Side-chain swaps in a nanobody against profilin

The target was profilin: MNQIQVLLHTALIDSGHIEKCGLLIRDTSEIKTTSVGYKLEQSDVDTLVNAFNQPTALRKKGLYFNEVYYTCIRADNESIYAKENNRGLILIKTKVYILFGTFNDRMNPAIAIEAIEKLGDYFKAKEQQ

The starting nanobody was: QVQLQESGGGLVQAGGSLRLSCTTSGFTSSILYVSWFRQAPGEEREFVGRILDINGVTRYADSVKGRFTISRDNAKNTFYLQMNSLKTEDTAVYYCAAGALDNDDLYWGQGTQVTVSS

Structure prediction before any mutation:
């Protein structure tokens, strides 16, 4: 397990409120890492990386990700929160990365969102140094 | 050069307490987390606990939950392992290790012996 994967698990997965997560490289549309055992298709990577480029379509049509259609609940230039029933998808854009996480119906959305936003802020702070 | 140095080990009676320190120096990249591990004679090294740089989030092995606490000082150069309600099964060499953003390998200390007598 690489050091960023350890960070994702300890900060997000181990909280009990993030089901799957990952860190993607914006410029190349590549996977930096994901939570253990999560296999992410390239088309889904492209969807997440490009989500912030089409704000009108995002707000009207949502996101099709991992064979699930998510409705946009909240979006700004650096964050997206989308839901399908009681499942959720959270994206944070940083200078270098897209950080994302999912939660399921047994998880607390408020705790999930806070955890991933704090990790996103951490990466943004490191990028400015 | 990067260094981690454990200190504070020693002999302690069961039921007692001990605090280990891990002093870090020479890091040019950000430390993402510090983990504590331990190794008893003839056994594999086992995870004890971890503290994240981001907001001090901690995680512990089930065998030490409620008895051990990891913390860091205000200068963020030293990490502590507070061990309470010690058992003879806690006897081991204790290691701190740091994960850093730009390195796939952990940086390891040399270890400190903790011996818990009955």
């Amino acid at each position: 397990m690489n050091q960023i994967q350890v960070l994702l698990h300890t900060a997000l997965i181990d909280s009990g409120h993030i089901e799957k997560c990952g860190l993607l490289i914006r410029d190349t549309s590549e996977i930096k890492t994901t939570s253990v055992g999560y296999k992410l298709e390239q088309s889904d990577v492209d969807t997440l990386v490009n989500a912030f480029n089409q704000p009108t379509a995002l707000r009207k049509k949502g996101l099709y990700f991992n064979e699930v259609y998510y409705t946009c609940i909240r979006a700004d230039n650096e964050s997206i929160y989308a839901k399908e029933n009681n499942r959720g998808l959270i994206l944070i854009k940083t200078k270098v990365y897209i950080l994302f996480g999912t939660f399921n119906d047994r998880m607390n959305p408020a705790i999930a969102i806070e955890a991933i936003e704090k990790l996103g802020d951490y990466f943004k702070a490191k990028e400015q140094q | 050069q990067v260094q981690l140095q454990e200190s504070g080990g020693g002999l302690v009676q069961a039921g007692g307490s001990l605090r280990l320190s891990c002093t870090t120096s020479g890091f040019t990249s950000s430390i993402l987390y510090v983990s504590w591990f331990r190794q008893a004679p003839g056994e594999e090294r086992e995870f004890v606990g971890r503290i994240l740089d981001i907001n001090g989030v901690t995680r512990y092995a089930d065998s030490v939950k409620g008895r051990f606490t990891i913390s860091r000082d205000n200068a963020k150069n030293t990490f502590y392992l507070q061990m309470n309600s010690l058992k003879t099964e806690d006897t081991a060499v204790y290691y701190c290790a740091a994960g850093a953003l730009d390195n796939d390998d952990l940086y390891w200390g040399q270890g400190t012996q903790v011996t818990v007598s009955s």

Residues are numbered sequentially along each chain, with no antibody scheme. Every structure and binding outcome here was computed, and nothing was measured.

The site was largely helical, joining profilin's N-terminal stretch from Q3 to D14 with K118, L119, Y122 and K126 near its other end. From the nanobody's CDR2, L52 lay against target L7, T10 and A11, and I54 against target K118, L119 and Y122, while D53 and R59 made salt bridges to target K126 and D14, respectively. CDR1 touched both stretches, and CDR3 met target Q3 and I4. Each variant was built on the best design so far, the reference, and compared with it.

Predicted affinity following D104->T, in CDR3, turned out lower. The aspartate had made a backbone hydrogen bond with target Q3. A β-branched threonine may have favored another loop shape, but the variant could not be placed reliably enough to tell. D104 stayed.

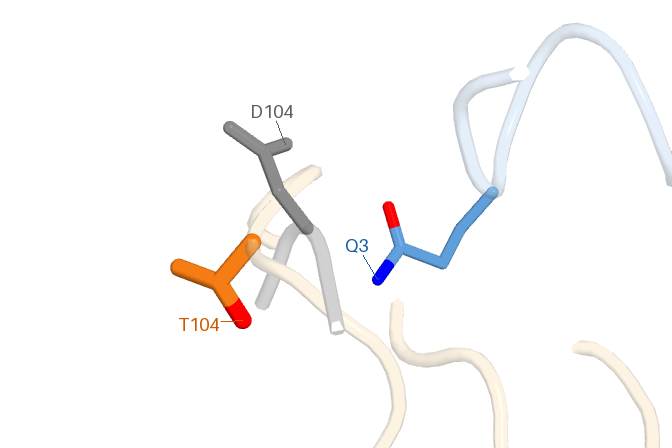
The D104->T swap beside target Q3, with the old side chain gray, the new one orange and target residues blue. The close-ups each come from a single predicted structure, whose polar contacts are dashed; the text counts only contacts that most of the models share.

Judged against the reference, a variant combining D53->E in CDR2 with D105->G in CDR3 had a far looser predicted hold. Besides its salt bridge, binder D53 had rested on target Y122 and hydrogen-bonded to it, whereas D105 only grazed target Q3. The new complex was too uncertain to read, and neither swap could be blamed alone. Both were dropped.

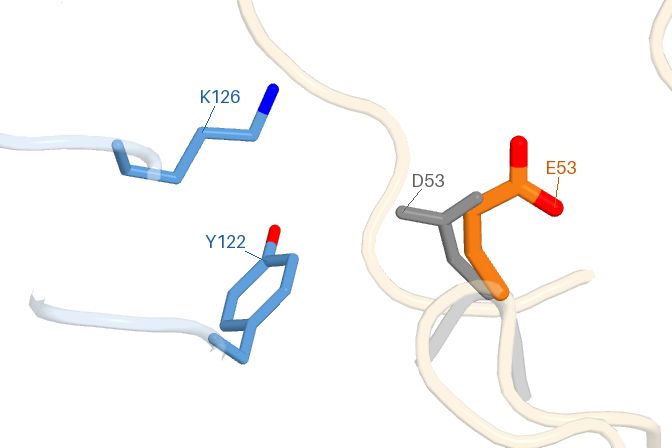
The D53->E swap with target Y122 and K126.

When introduced into CDR2, L52->I impaired predicted binding. Isoleucine is as hydrophobic as leucine but branches nearer the backbone, so it perhaps fitted less well over target L7, T10 and A11. No dependable structure emerged to check this, and leucine remained.

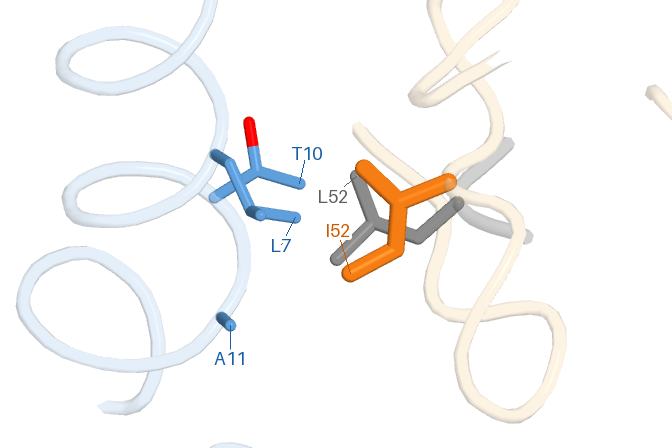
The L52->I swap with target L7, T10 and A11.

The complex bearing D53->L was predicted to be much looser than the reference. Leucine can supply neither the hydrogen bond to target Y122 nor the charge opposite target K126. That was a plausible cause, although the binder's placement was uncertain. The starting design remained the reference.

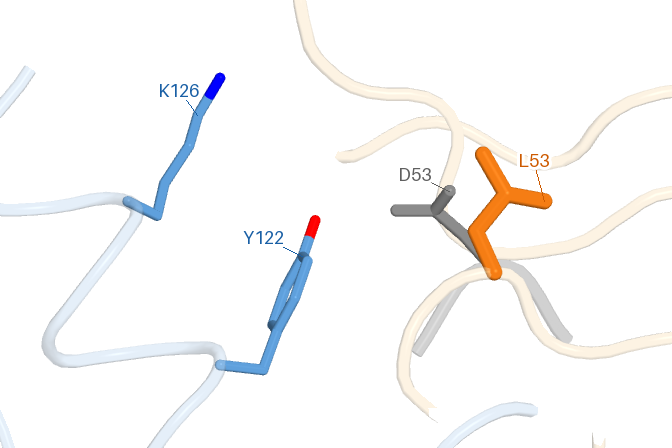
The D53->L swap with target Y122 and K126.

The D102->E variant, altered in CDR3, showed improved predicted binding and became the reference. Neither acid touched profilin consistently. Elsewhere, binder S29 gained a backbone hydrogen bond with target K126 as S30 lost its contacts there, and binder R50 lost its hydrogen bond to target T10. These shifts did not clearly explain the gain.

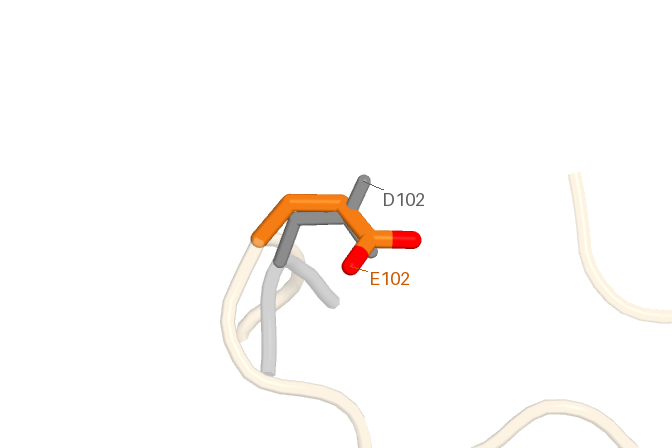
The D102->E swap, with no target residue near enough to draw.

Computed affinity following I54->F in CDR2 and D105->G in CDR3 came out higher. In the reference, I54 touched only target L119 and Y122. The larger phenylalanine also reached L7, A11 and K118, spanning both parts of the site. G105 made a backbone hydrogen bond with target Q3, which the aspartate had merely brushed. Broader nonpolar packing, a more pliable loop or both could have helped, and the two swaps were carried forward together.

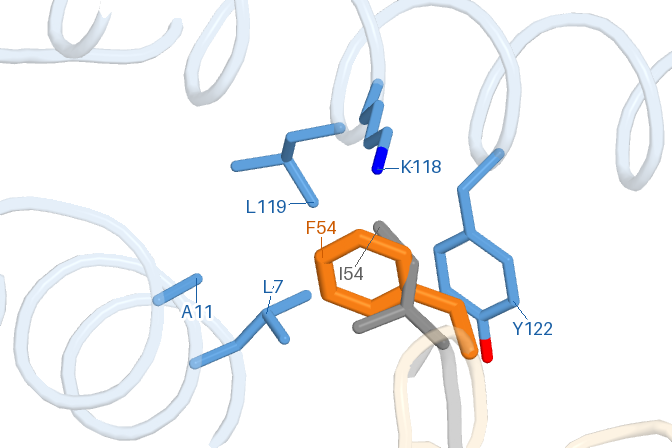
The I54->F swap with target L7, A11, K118, L119 and Y122.

Against this new reference, the modelled hold of D53->E was neither firmer nor looser. Binder D53 by now retained only its hydrogen bond to target Y122, and glutamate made no lasting contact. Binder R59 gained packing against target D14, while binder I31, L32 and L106 each lost a contact. Position 53 may have mattered less once its salt bridge was gone. The swap was not kept.

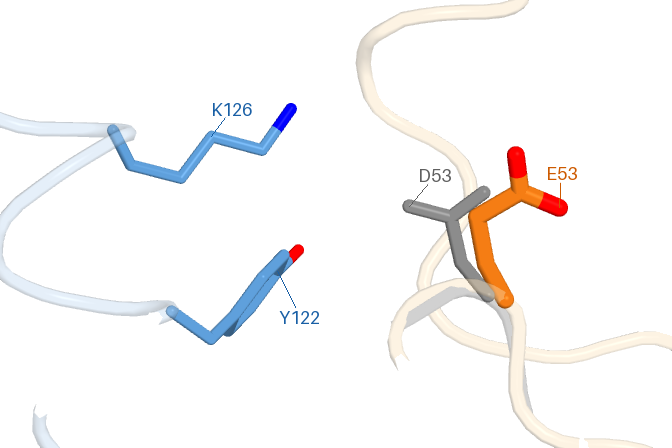
The D53->E swap beside target Y122 and K126.

In CDR1, Y33->F improved predicted binding and joined the reference. The ring still lay against target Q3 and V6, while the hydrogen bond to Q3 disappeared along with the hydroxyl. Possibly that bond had not repaid the cost of stripping water from a polar group.

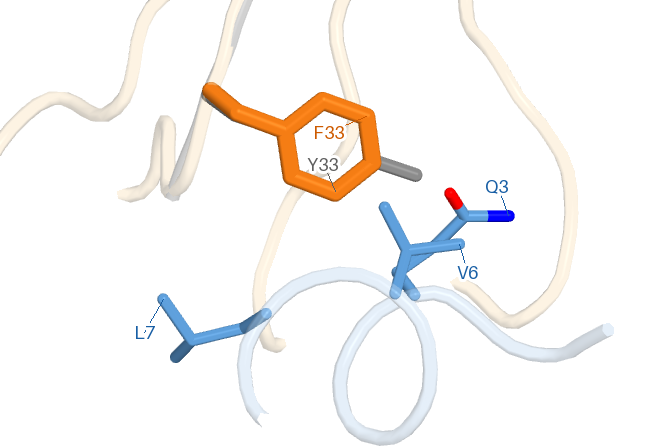
The Y33->F swap with target Q3, V6 and L7.

With D104->G, the complex was expected to be looser. The backbone hydrogen bond with target Q3 survived, but binder D53 lost its bond to target Y122. Since threonine had also fared worse, the aspartate may have helped hold CDR3 in shape, and it was retained.

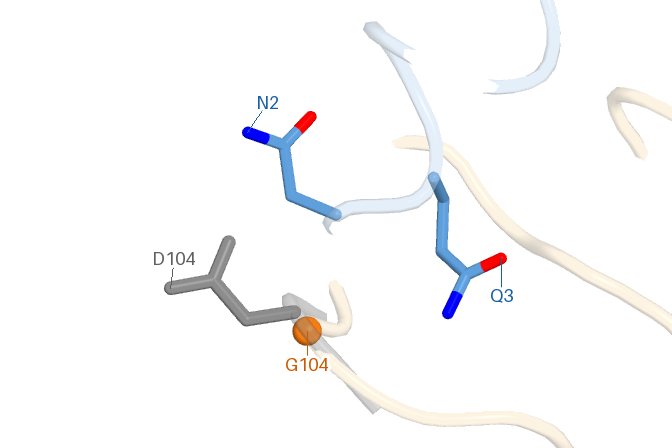
The D104->G swap with target N2 and Q3.

The variant pairing L52->D with the reversion G105->D showed greatly reduced predicted binding. D52 traded leucine's packing on target L7, T10 and A11 for a hydrogen bond to T10, and D105 gave up the backbone bond with target Q3. The nanobody shifted, its CDR1 gaining contacts with target K126 and Q129 while losing others with V6, L7 and Y122. A charge on a mostly nonpolar patch was probably costly, but the swaps were not separated, and neither was kept.

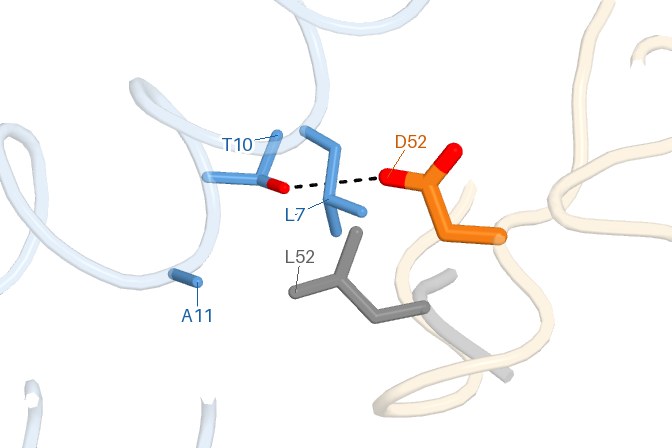
The L52->D swap with target L7, T10 and A11.

Predicted affinity after L52->Y was far lower, so leucine stayed. Tyrosine may have been too bulky for leucine's place against target L7, T10 and A11, though there was no trustworthy geometry to confirm a clash.

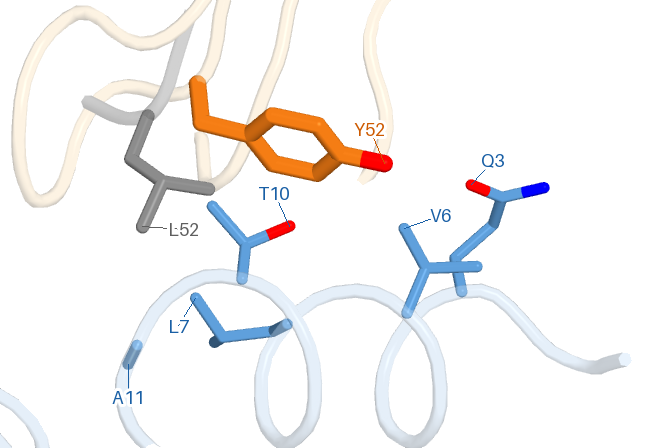
The L52->Y swap with target Q3, V6, L7, T10 and A11.

Compared with the reference, L52->D together with F54->P gave a much weaker computed hold. The two original side chains had covered a patch running from target T10 across L7 and A11 to Y122. Aspartate added charge, while proline removed the aromatic ring and restricted the backbone. Either could have hurt, and the binder found no convincing placement. The pair was discarded.

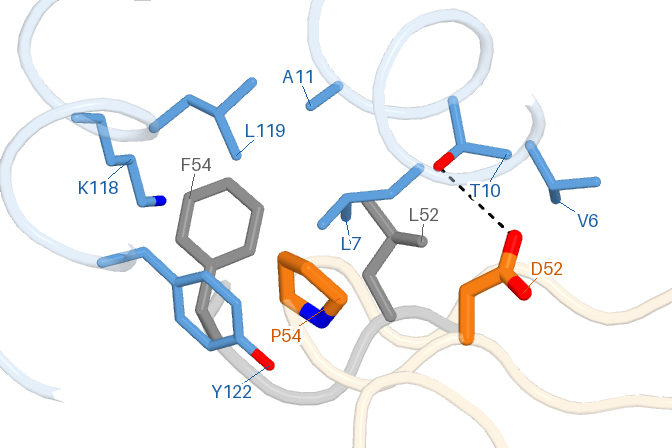
The F54->P and L52->D swaps with target V6, L7, T10, A11, K118, L119 and Y122.

Introducing F54->Y severely impaired predicted binding. Tyrosine touched the same target residues and added a hydrogen bond to the backbone of target L119, while binder I31 and D53 gained polar contacts with target K126. However, binder R50 lost its grip on target T10, and binder L52 came off target L7. Accommodating the hydroxyl apparently disturbed the neighboring packing, and F54 was kept.

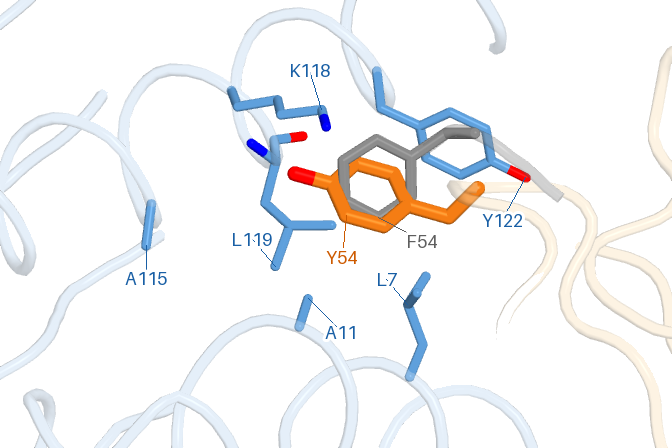
The F54->Y swap with target L7, A11, A115, K118, L119 and Y122.

The complex carrying A100->N, in CDR3, was modelled as looser than the reference. Both residues only skimmed target Q3, and binder L32 even gained contact with target I4, so the contacts left the loss unexplained. Alanine remained.

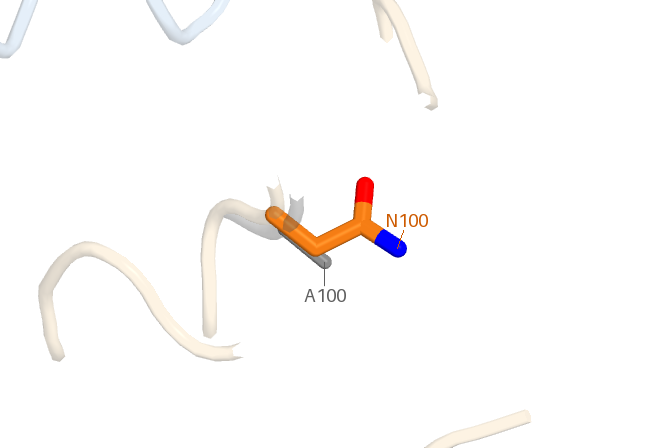
The A100->N swap, with no target residue close enough to show.

The L52->I variant, now built on the current reference, showed sharply reduced predicted binding and was set aside. Isoleucine touched target T10 but missed L7 and A11. Binder R50 also lost T10, and binder L32 exchanged target L7 for I4. New polar contacts with target K126 and Q129 did not appear to compensate. As with the other swaps at 52, leucine's particular nonpolar shape seemed hard to replace.

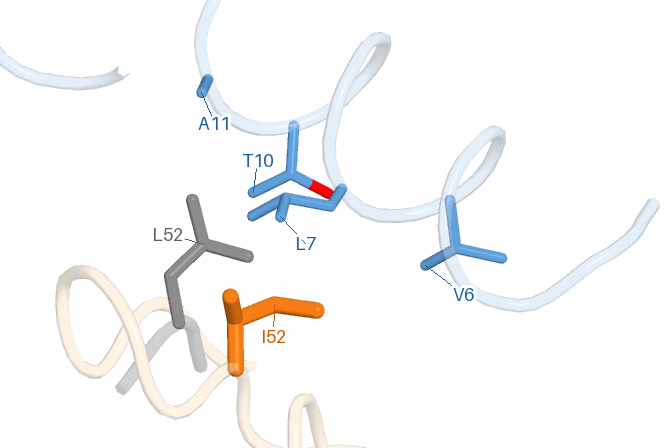
The L52->I swap with target V6, L7, T10 and A11.

The best design overall carried Y33->F, I54->F, D102->E and D105->G. It had a confidently modelled interface and was predicted to bind far better than the start.

Its sequence was: QVQLQESGGGLVQAGGSLRLSCTTSGFTSSILFVSWFRQAPGEEREFVGRILDFNGVTRYADSVKGRFTISRDNAKNTFYLQMNSLKTEDTAVYYCAAGALENDGLYWGQGTQVTVSS

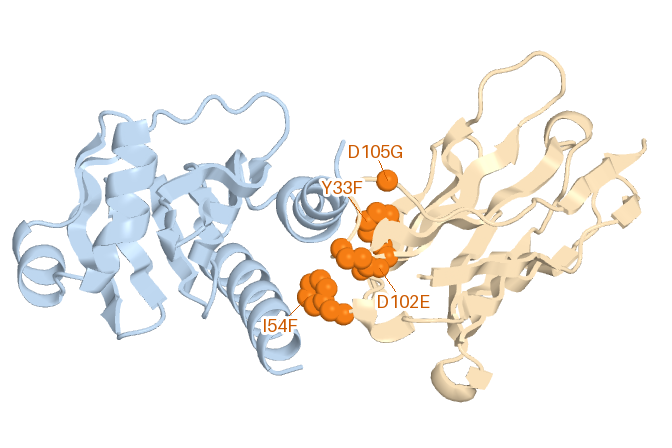
The whole final complex, with profilin pale blue, the nanobody pale orange and side chains that differ from the start as orange spheres.

Against profilin, the predictions favored a closely fitted nonpolar center in CDR2: leucine at 52 over target L7, T10 and A11, and phenylalanine at 54 bridging target L7 and A11 to K118, L119 and Y122. Binder position 33 likewise preferred a ring without a hydroxyl against target Q3 and V6. Around this center, the best design had polar links from binder R50, D53 and R59 to target T10, Y122 and D14, respectively, though the arginines were never varied. In CDR3, D104 and G105 held target Q3 through backbone hydrogen bonds, with the glycine's own contribution unresolved, and A100 and E102 were preferred for unclear reasons.

The predictions argued against charge, extra bulk or β-branching at 52, leucine at 53, tyrosine at 54, and threonine or glycine at 104. Above all, they favored preserving the packing around target L7, T10 and A11 over adding hydrogen bonds at its expense.